Designing a minibinder against a bacterial thioredoxin-family protein

The surface in question lies on a thiol-disulfide isomerase, or thioredoxin, from Gammaproteobacteria. It spans two helical stretches and nearby loop residues, mixing leucines and a tyrosine with charged side chains.

Target sequence: MSQNFRNKLMCIGLLIGCIFNSYADQAKSAAADFTLKSQSGENLRLQEMRGEVVLINFWASWCGPCRQEMPYLEKIQQKYHDLGFTVLGINVEEDSTAAKALLKELSVSFPILFDDKNTVSEMYKVDAMPMTVLVDRDGYQRYLHRGYQSGDEVKYQKIIKALLRE

Starting binder, 74 residues: GLNFLEFVRGFLLDFEFDNAQNPELLRRLHRRIVEIFESGDDEEFRRFIEENFSEEKREAAMRMFQEFKRRRAQ

This is the structural model for those sequences.
């Protein structure tokens, strides 16, 4: 079999792979962009975080599973932040007083953002508490998890590591 | 081609440090491993993995370090 024939077969395989990648890319959902004020007073914009893997966590101070999850999110933040990973804790409460009191007790290092008008939570169609969204370094939503049970953070870490390797 | 920082990041994702729970210590270890990868020094790398990784990880870590050096030389 001639070298040109094998080269044509390899080219056809590459073209098929490119078509599949294009389909897969079109099936990916771009994470909706937003800007929210953080607890430190700075505005943070998701689009400016390209190059990082981002875990978006929608939470409320009245949510028991949210409070259970946050120490594990902090451990994940500590472990992967230097490798290009950031947690964004988006509080969905109109009045942030109770959330700020809780944060004094939980002592997390990742940004806490306040969605006091629920614009971002509506944009993300938040219908569970907590709700976790993983965004890759190109800004595509790659994983969504509703609720929290003990051990779910192990699943998050596996996906985070995979996304950081891309 | 070979991206230095991406290769080292992959290494750090594969080889977690034993008992490195202190963030400041972890940052120091990350800086040190970057320096060792830049130098390519086998003895410095061997000492580093002996101090910071369990015995079961060390052979694989050395193979990845040698693979990095081999690819960089190309």
């Amino acid at each position: 079999m001639s070298q040109n024939f094998r080269n044509k077969l390899m080219c056809i395989g590459l073209l098929i792979g490119c078509i599949f990648n294009s389909y897969a890319d079109q099936a990916k959902s771009a994470a909706a962009d937003f800007t929210l004020k953080s607890q430190s007073g700075e505005n943070l914009r998701l689009q400016e975080m390209r190059g990082e893997v981002v875990l978006i966590n929608f939470w409320a101070s009245w949510c028991g599973p949210c409070r259970q999850e946050m120490p594990y999110l902090e451990k994940i933040q500590q472990k992967y932040h230097d490798l290009g990973f950031t947690v964004l804790g988006i509080n969905v409460e109109e009045d942030s007083t109770a959330a700020k009191a809780l944060l004094k007790e939980l002592s997390v290092s990742f940004p806490i953002l306040f969605d006091d008008k629920n614009t971002v939570s509506e944009m993300y169609k938040v219908d569970a508490m907590p709700m976790t969204v993983l965004v890759d370094r190109d800004g595509y939503q790659r994983y969504l998890h509703r609720g929290y049970q003990s051990g779910d953070e192990v699943k998050y870490q596996k996906i985070i590591k995979a996304l950081l390797r891309e | 081609g070979l991206n230095f920082l991406e290769f080292v990041r992959g290494f750090l994702l594969d080889f977690e440090f034993d008992n490195a729970q202190n963030p400041e210590l972890l940052r120091r270890l990350h800086r040190r491993i970057v320096e060792i990868f830049e130098s390519g020094d086998d003895e410095e790398f061997r000492r580093f993995i002996e101090e910071n990784f369990s015995e079961e990880k060390r052979e694989a870590a050395m193979r990845m370090f040698q693979e990095f050096k081999r690819r960089r030389a190309q």

The surface comprises target residues Gln78 to Leu83, Arg137, Gln157, Lys161 and Leu164 to Glu166. All structures and outcomes here come from computer prediction, not measurement. Each candidate edits the best design so far, initially the starting binder, which has no reliable predicted placement on the target.

1. Would ordering p.Gly10Asn give me a better predicted binder? Result: Yes, a better one is predicted. The binder now settles on the target, with Asn10 in its first helix just grazing target Arg165. So faint a contact explains little; replacing flexible glycine may instead steady the helix. The edit is kept.

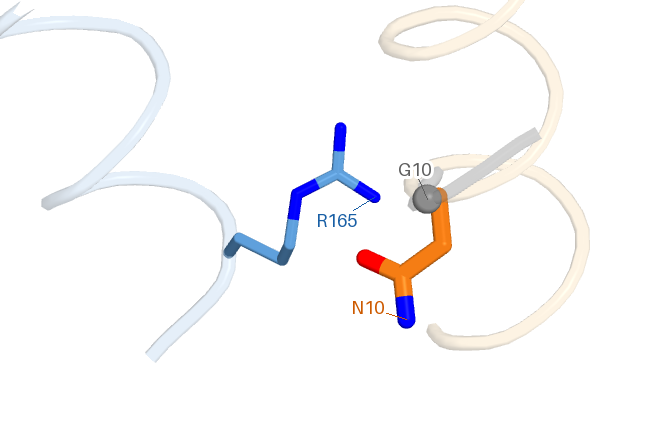
Binder edit p.Gly10Asn near target Arg165, with the old side chain gray, the new one orange and target residues blue. Dashes in these pictures mark polar contacts in a single prediction; the description keeps to bonds found in a majority of the models.

2. Would p.Arg9His, p.Leu12Ile, p.Glu16Asn and p.Ala20Ser together disrupt binding? Result: Yes, predicted binding is severely disrupted, with no dependable placement. Before editing, binder Arg9 hydrogen-bonds to the backbone of target Leu164, Leu12 rests on target Leu83, and loop residue Glu16 forms salt bridges with target Lys79 and Lys161. Ala20 has no lasting contact. Neutral asparagine cannot replace those salt bridges, but the blame cannot be apportioned.

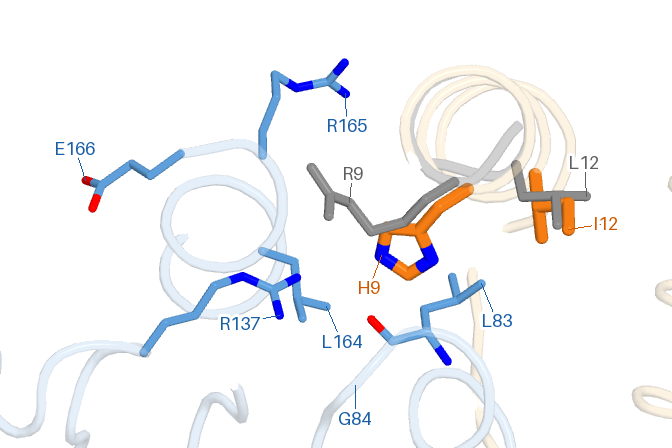
Edits p.Arg9His and p.Leu12Ile near target Leu83, Arg137 and Leu164.

3. In your opinion, do p.Pro23Ala and p.Leu26Tyr push affinity up or down? Result: Neither direction, the prediction suggests. In the binder's second helix, Ala23 touches target Gln78 as proline does, while the larger Tyr26 adds Gln78 to leucine's contact with target Lys79. Target Leu83 gains binder His30 but loses Arg9, so the changes may cancel. Neither edit is kept.

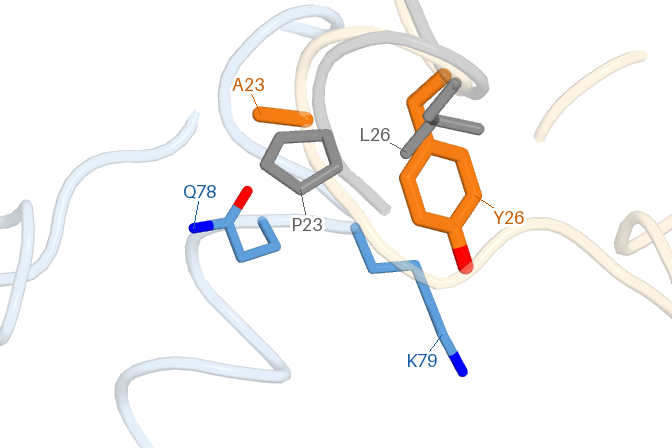
Edits p.Leu26Tyr and p.Pro23Ala beside target Gln78 and Lys79.

4. If built, would the p.Leu12Met variant beat the best design so far? Result: Probably not; it is predicted to fall far short. Binder Leu12, in the first helix, lies against target Leu83, and with methionine no reliable complex emerges. Both are hydrophobic, so leucine's compact, branched shape probably matters, for this contact or the binder's own fold.

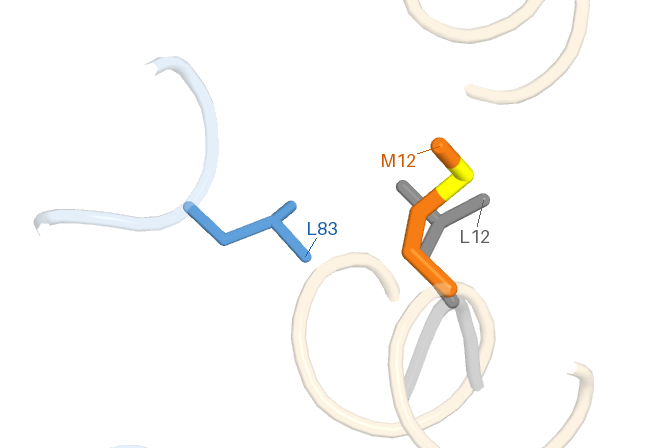
Edit p.Leu12Met beside target Leu83.

5. With p.Pro23Ala and p.Arg27His, does the binder still hold on as well? Result: Yes, and even better in the prediction. Binder Ala23 keeps the contact with target Gln78. Where Arg27 only brushes target Asp82, His27 rests against it and forms a hydrogen bond, and binder His30 closes in too. The shorter histidine may meet this carboxylate better, though neither edit is tested alone. Both are kept.

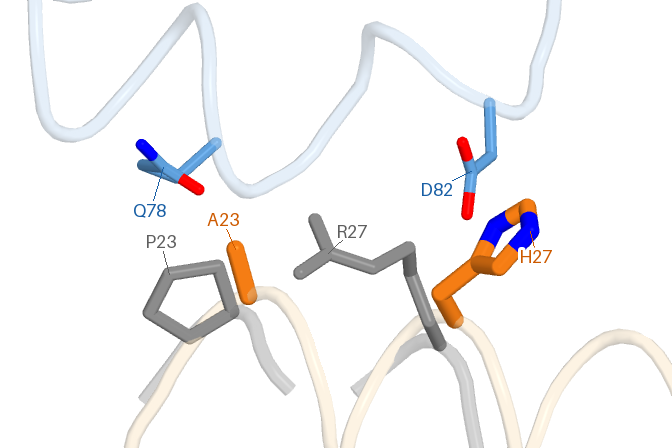
Edits p.Arg27His and p.Pro23Ala beside target Asp82 and Gln78.

6. Which binds more strongly, the variant with p.Arg9Leu and p.Asn10Gln or the best design so far? Result: The existing design, by a wide predicted margin; the variant finds no settled position. Binder Arg9 hydrogen-bonds to the backbone of target Leu164, which a leucine side chain cannot do. That may matter, but glutamine also alters position 10, next to target Arg165.

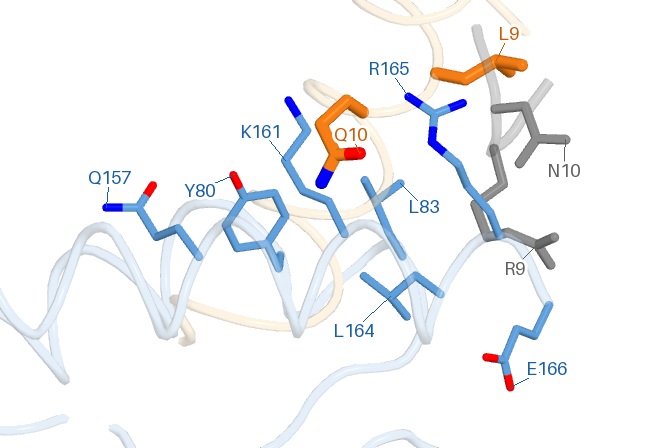
Edits p.Arg9Leu and p.Asn10Gln near target Leu83, Leu164 and Arg165.

7. Would ordering p.Asn10Asp with p.Leu26Phe give me a better predicted binder? Result: No, a far worse one is predicted, without a trustworthy placement. Binder Asn10 grazes target Arg165, whose charge should welcome aspartate. Leu26 lies on target Lys79, where tyrosine's ring is tolerated in candidate 3. The contacts do not explain this loss.

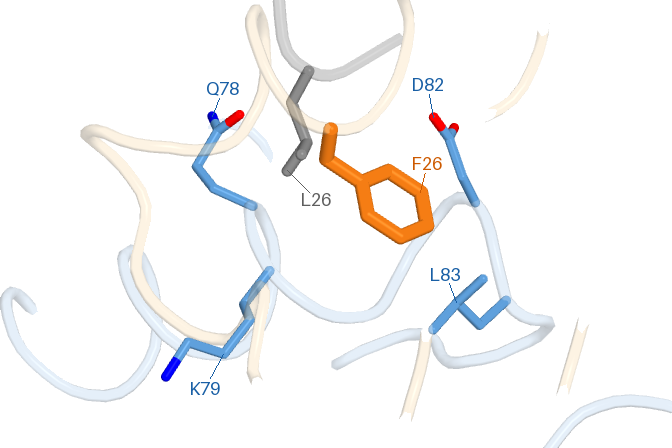
Edit p.Leu26Phe near target Gln78 and Lys79.

8. Would p.Gln21Asn disrupt binding? Result: No, predicted binding looks undisturbed. This binder loop residue makes no lasting target contact with either amide side chain, so shortening it plausibly matters little. The edit is not kept.

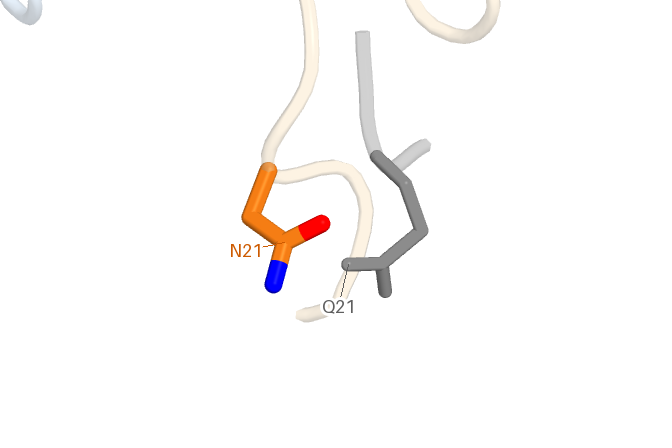
Edit p.Gln21Asn, with no target residue close enough to draw.

9. Do you expect p.His27Arg and p.His30Arg to push affinity up or down? Result: Sharply down in the prediction, with no secure placement. Both binder histidines, a helical turn apart, hydrogen-bond to target Asp82 and lie against it. Arginine offers the complementary charge, so the loss suggests that fit matters more here. Earlier designs dock with Arg27, which casts suspicion on Arg30 without isolating it.

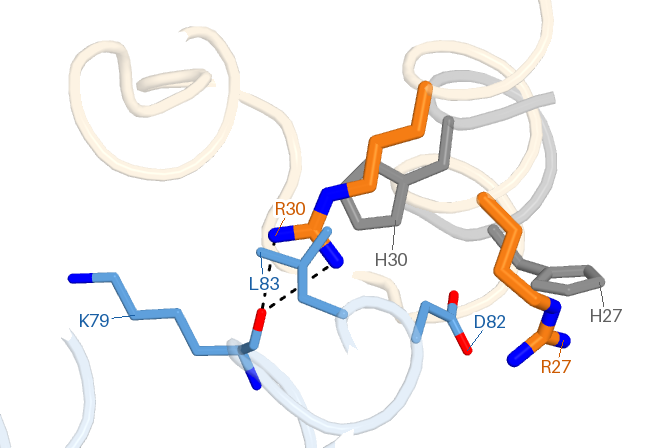
Edits p.His30Arg and p.His27Arg near target Asp82 and Leu83.

10. Would a variant built with p.Arg9Asn, p.Asp14Ile, p.His27Glu and p.His30Ala beat the best design so far? Result: Probably not; it is predicted to fall well behind, docking unreliably. The edits remove binder Asp14's salt bridge to target Arg165, shorten Arg9, and replace both histidines bonded to target Asp82. Glu27 would also face a like charge. Any of these could contribute.

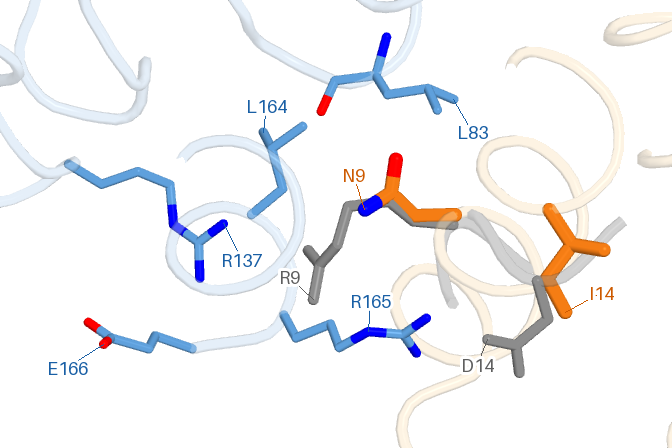
Edits p.Asp14Ile and p.Arg9Asn near target Leu164 and Arg165.

11. Does the binder hold on as well with p.Glu6Pro, p.Gln21Asn, p.Leu26Tyr and p.Leu29Lys? Result: Yes, and far better, as modelled. Binder Tyr26 spans target Gln78 and Lys79, Asn21 skims Gln78, and positions 6 and 29 stay clear of the target. Binder Phe4 now lies on target Asp82 and Leu83, while Arg9 leaves Leu83 and gains a hydrogen bond to the backbone of target Arg165. Asn21 and Tyr26 bring no gain in earlier candidates, so Pro6 or Lys29 may act indirectly, perhaps with proline reshaping the chain near Phe4. All four are kept.

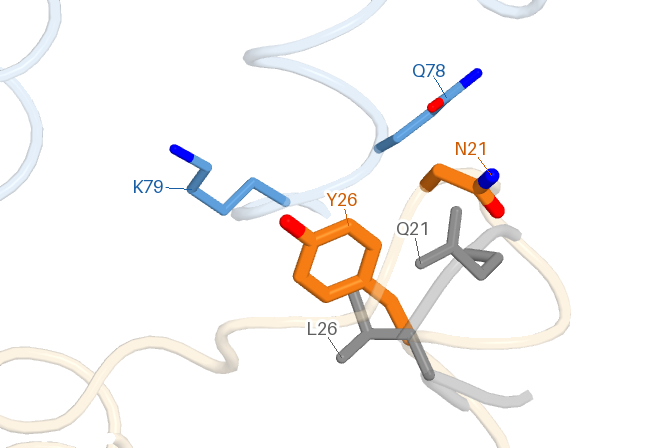
Edits p.Leu26Tyr and p.Gln21Asn beside target Gln78 and Lys79.

12. How does the variant with p.Leu13Phe and p.Asn21Gly rank against the best design so far? Result: The existing design is predicted to bind much more strongly; the variant has no clear placement. Binder Leu13, in the first helix, nestles among target Tyr80, Leu83, Lys161, Leu164 and Arg165, a space phenylalanine may overfill. Glycine removes only a faint touch on target Gln78, but could also loosen the binder's loop.

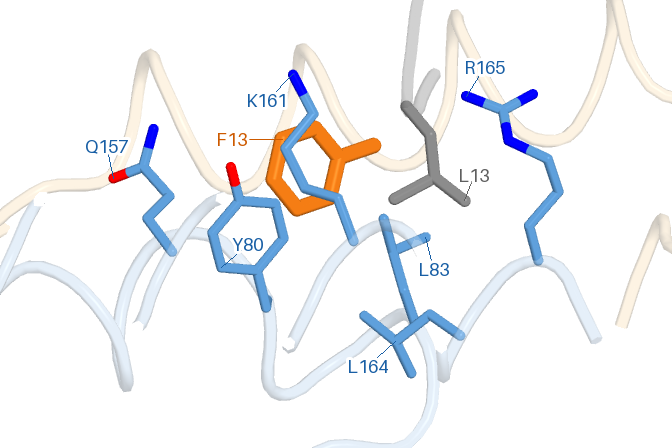
Edit p.Leu13Phe among target Tyr80, Leu83, Lys161, Leu164 and Arg165.

13. Would ordering p.Phe4His, p.Ala23Ile, p.His27Phe and p.His30Phe give me a better predicted binder? Result: No, a much worse one is predicted, lacking a credible placement. Phenylalanines keep rings at binder positions 27 and 30 but cannot hydrogen-bond to target Asp82. His4 also brings polarity to the contact with target Leu83, and Ile23 adds bulk near target Gln78, so the cause is uncertain.

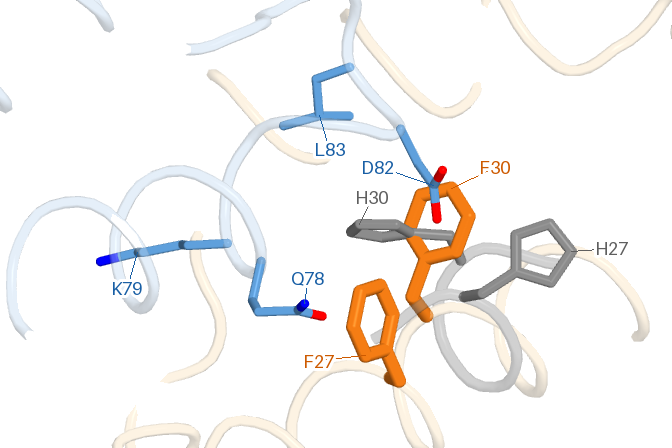
Edits p.His30Phe and p.His27Phe near target Asp82 and Leu83.

14. Would p.Leu13Lys with p.Asp14Arg disrupt binding? Result: Yes, severely in the prediction, which yields no convincing complex. Lysine puts a charge into binder Leu13's hydrophobic seat, while arginine replaces Asp14's salt bridge to target Arg165 with a like charge. Beside target Lys161 and Arg165, either could plausibly be repelled.

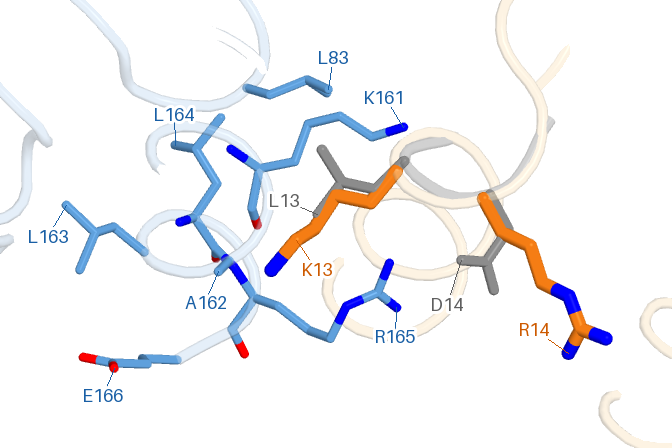
Edits p.Leu13Lys and p.Asp14Arg near target Lys161, Leu164 and Arg165.

15. Which way would you say p.Leu2Ile, p.Arg9Asn, p.Asn10Gly and p.Leu25Glu move affinity? Result: Down, as predicted, though the binder still docks. Binder Asn9 touches target Leu83 but loses arginine's hydrogen bonds to the backbone of target Leu164 and Arg165, perhaps for lack of reach. Ile2 loses a faint contact with target Asp82, and binder Phe4 lifts away. Gly10 still grazes Arg165, and position 25 touches no target residue. Thus neither Arg9 nor Asn10 is indispensable for docking here.

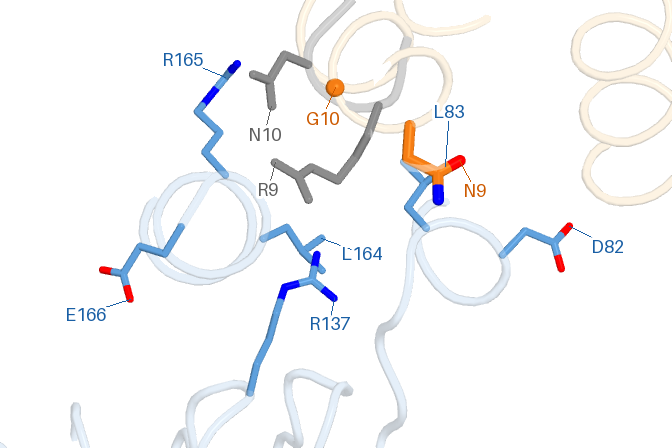
Edits p.Arg9Asn and p.Asn10Gly near target Leu83, Leu164 and Arg165.

16. Assuming the p.Phe4Leu variant were built, would it beat the best design so far? Result: Probably not; a large shortfall is predicted. In the binder's opening loop, Phe4 covers target Asp82 and Leu83, whereas Leu4 makes no lasting contact. Binder Arg9 also loses its hold on target Arg165. In this setting, the larger ring seems to help seat that end of the binder.

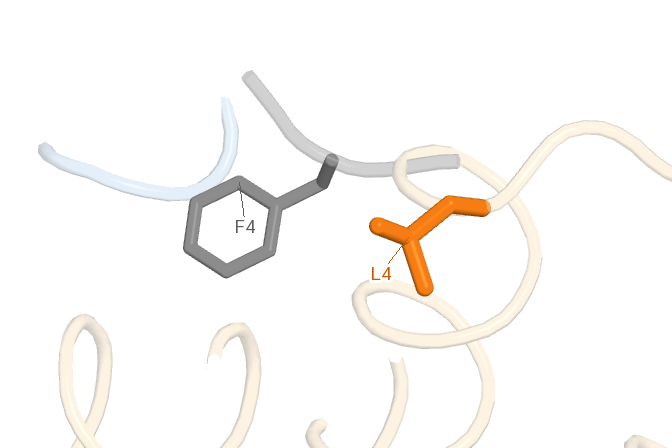
Edit p.Phe4Leu, with no target residue close enough to draw.

17. Does the binder still hold on as well with p.Phe4Tyr, p.Leu13Phe, p.Asp14Thr and p.His27Asn? Result: No, far less well in the prediction, and its placement is uncertain. Binder Thr14 cannot form a salt bridge with target Arg165, and Phe13 may again crowd leucine's seat. Tyr4 and Asn27 both alter residues touching target Asp82. No single cause is isolated.

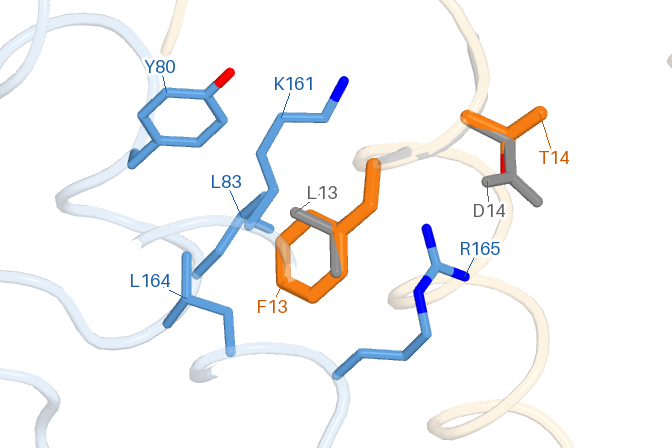
Edits p.Leu13Phe and p.Asp14Thr near target Tyr80, Lys161 and Arg165.

18. Rank p.Leu25Glu plus p.Glu44Ala against the best design so far: which binds more strongly? Result: The variant is predicted to be stronger. Neither position, in the binder's second and third helices, contacts the target before or after, and binder Glu16 even loses its hydrogen bond to target Tyr80. The contacts leave the gain unexplained. Both edits are kept.

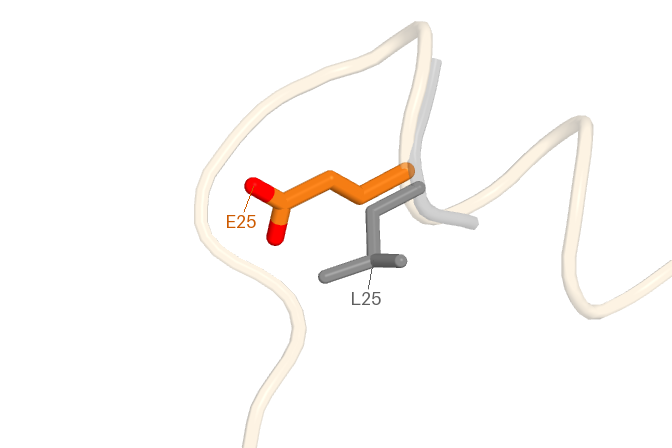
Edit p.Leu25Glu, with no target residue close enough to draw.

19. Would ordering p.Phe4Leu with p.Met64Arg give me a better predicted binder? Result: Yes, a better one is predicted. Binder Leu4 gives up target Asp82 but holds Leu83, while binder Leu2 gains a backbone-to-backbone hydrogen bond with Asp82. Binder Arg9 regains target Leu83, and Glu16 regains Tyr80. Position 64, in the fourth helix, stays off the target. Since p.Phe4Leu fares badly in candidate 16, its effect seems to depend on context, here including Glu25, Ala44 and Arg64. Both edits are kept.

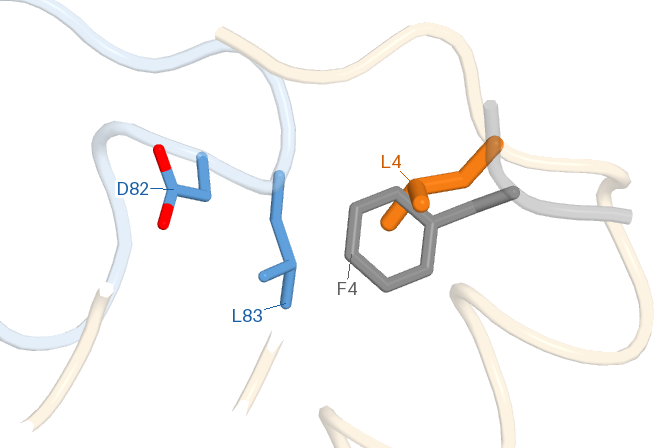
Edit p.Phe4Leu beside target Asp82 and Leu83.

Candidate 19 is the best overall, with a confidently modelled interface and far better predicted binding than the start.

Final sequence: GLNLLPFVRNFLLDFEFDNANNAEEYHRKHRRIVEIFESGDDEAFRRFIEENFSEEKREAAMRRFQEFKRRRAQ

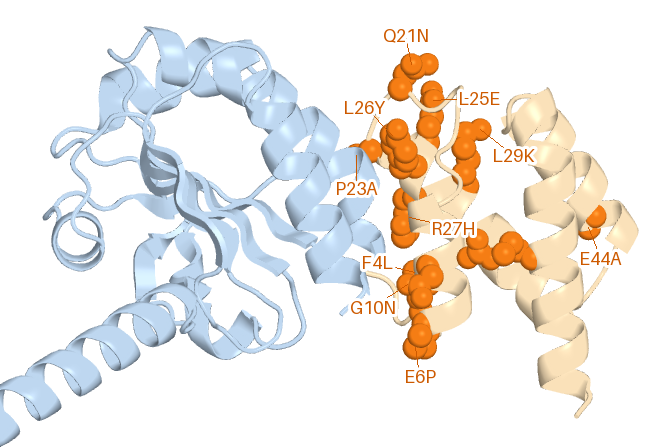
The whole final complex, with the target pale blue, the binder pale orange and side chains that differ from the start as orange spheres.

What does this target want from a binder? The predictions favor a hydrophobic center: binder Leu13 among target Tyr80, Leu83, Lys161, Leu164 and Arg165, with Leu12 on Leu83. Position 4 adds another hydrophobic contact there, as phenylalanine or leucine depending on the rest of the binder.

Around that center, they favor acidic binder residues, with Asp14 facing target Arg165 and Glu16 facing Lys79 and Lys161. Binder Arg9 reaches the backbone of target Leu164 and Arg165, despite the like charge of target Arg137 nearby. Target Asp82 takes hydrogen bonds from binder His27, His30 and the Leu2 backbone, while binder Tyr26 covers target Gln78 and Lys79.

The predictions argue against methionine at binder position 12. Less certainly, because the edits come in groups, they also argue against bulk or charge at 13, losing the acids at 14 and 16, shortening Arg9, and replacing the histidine pair.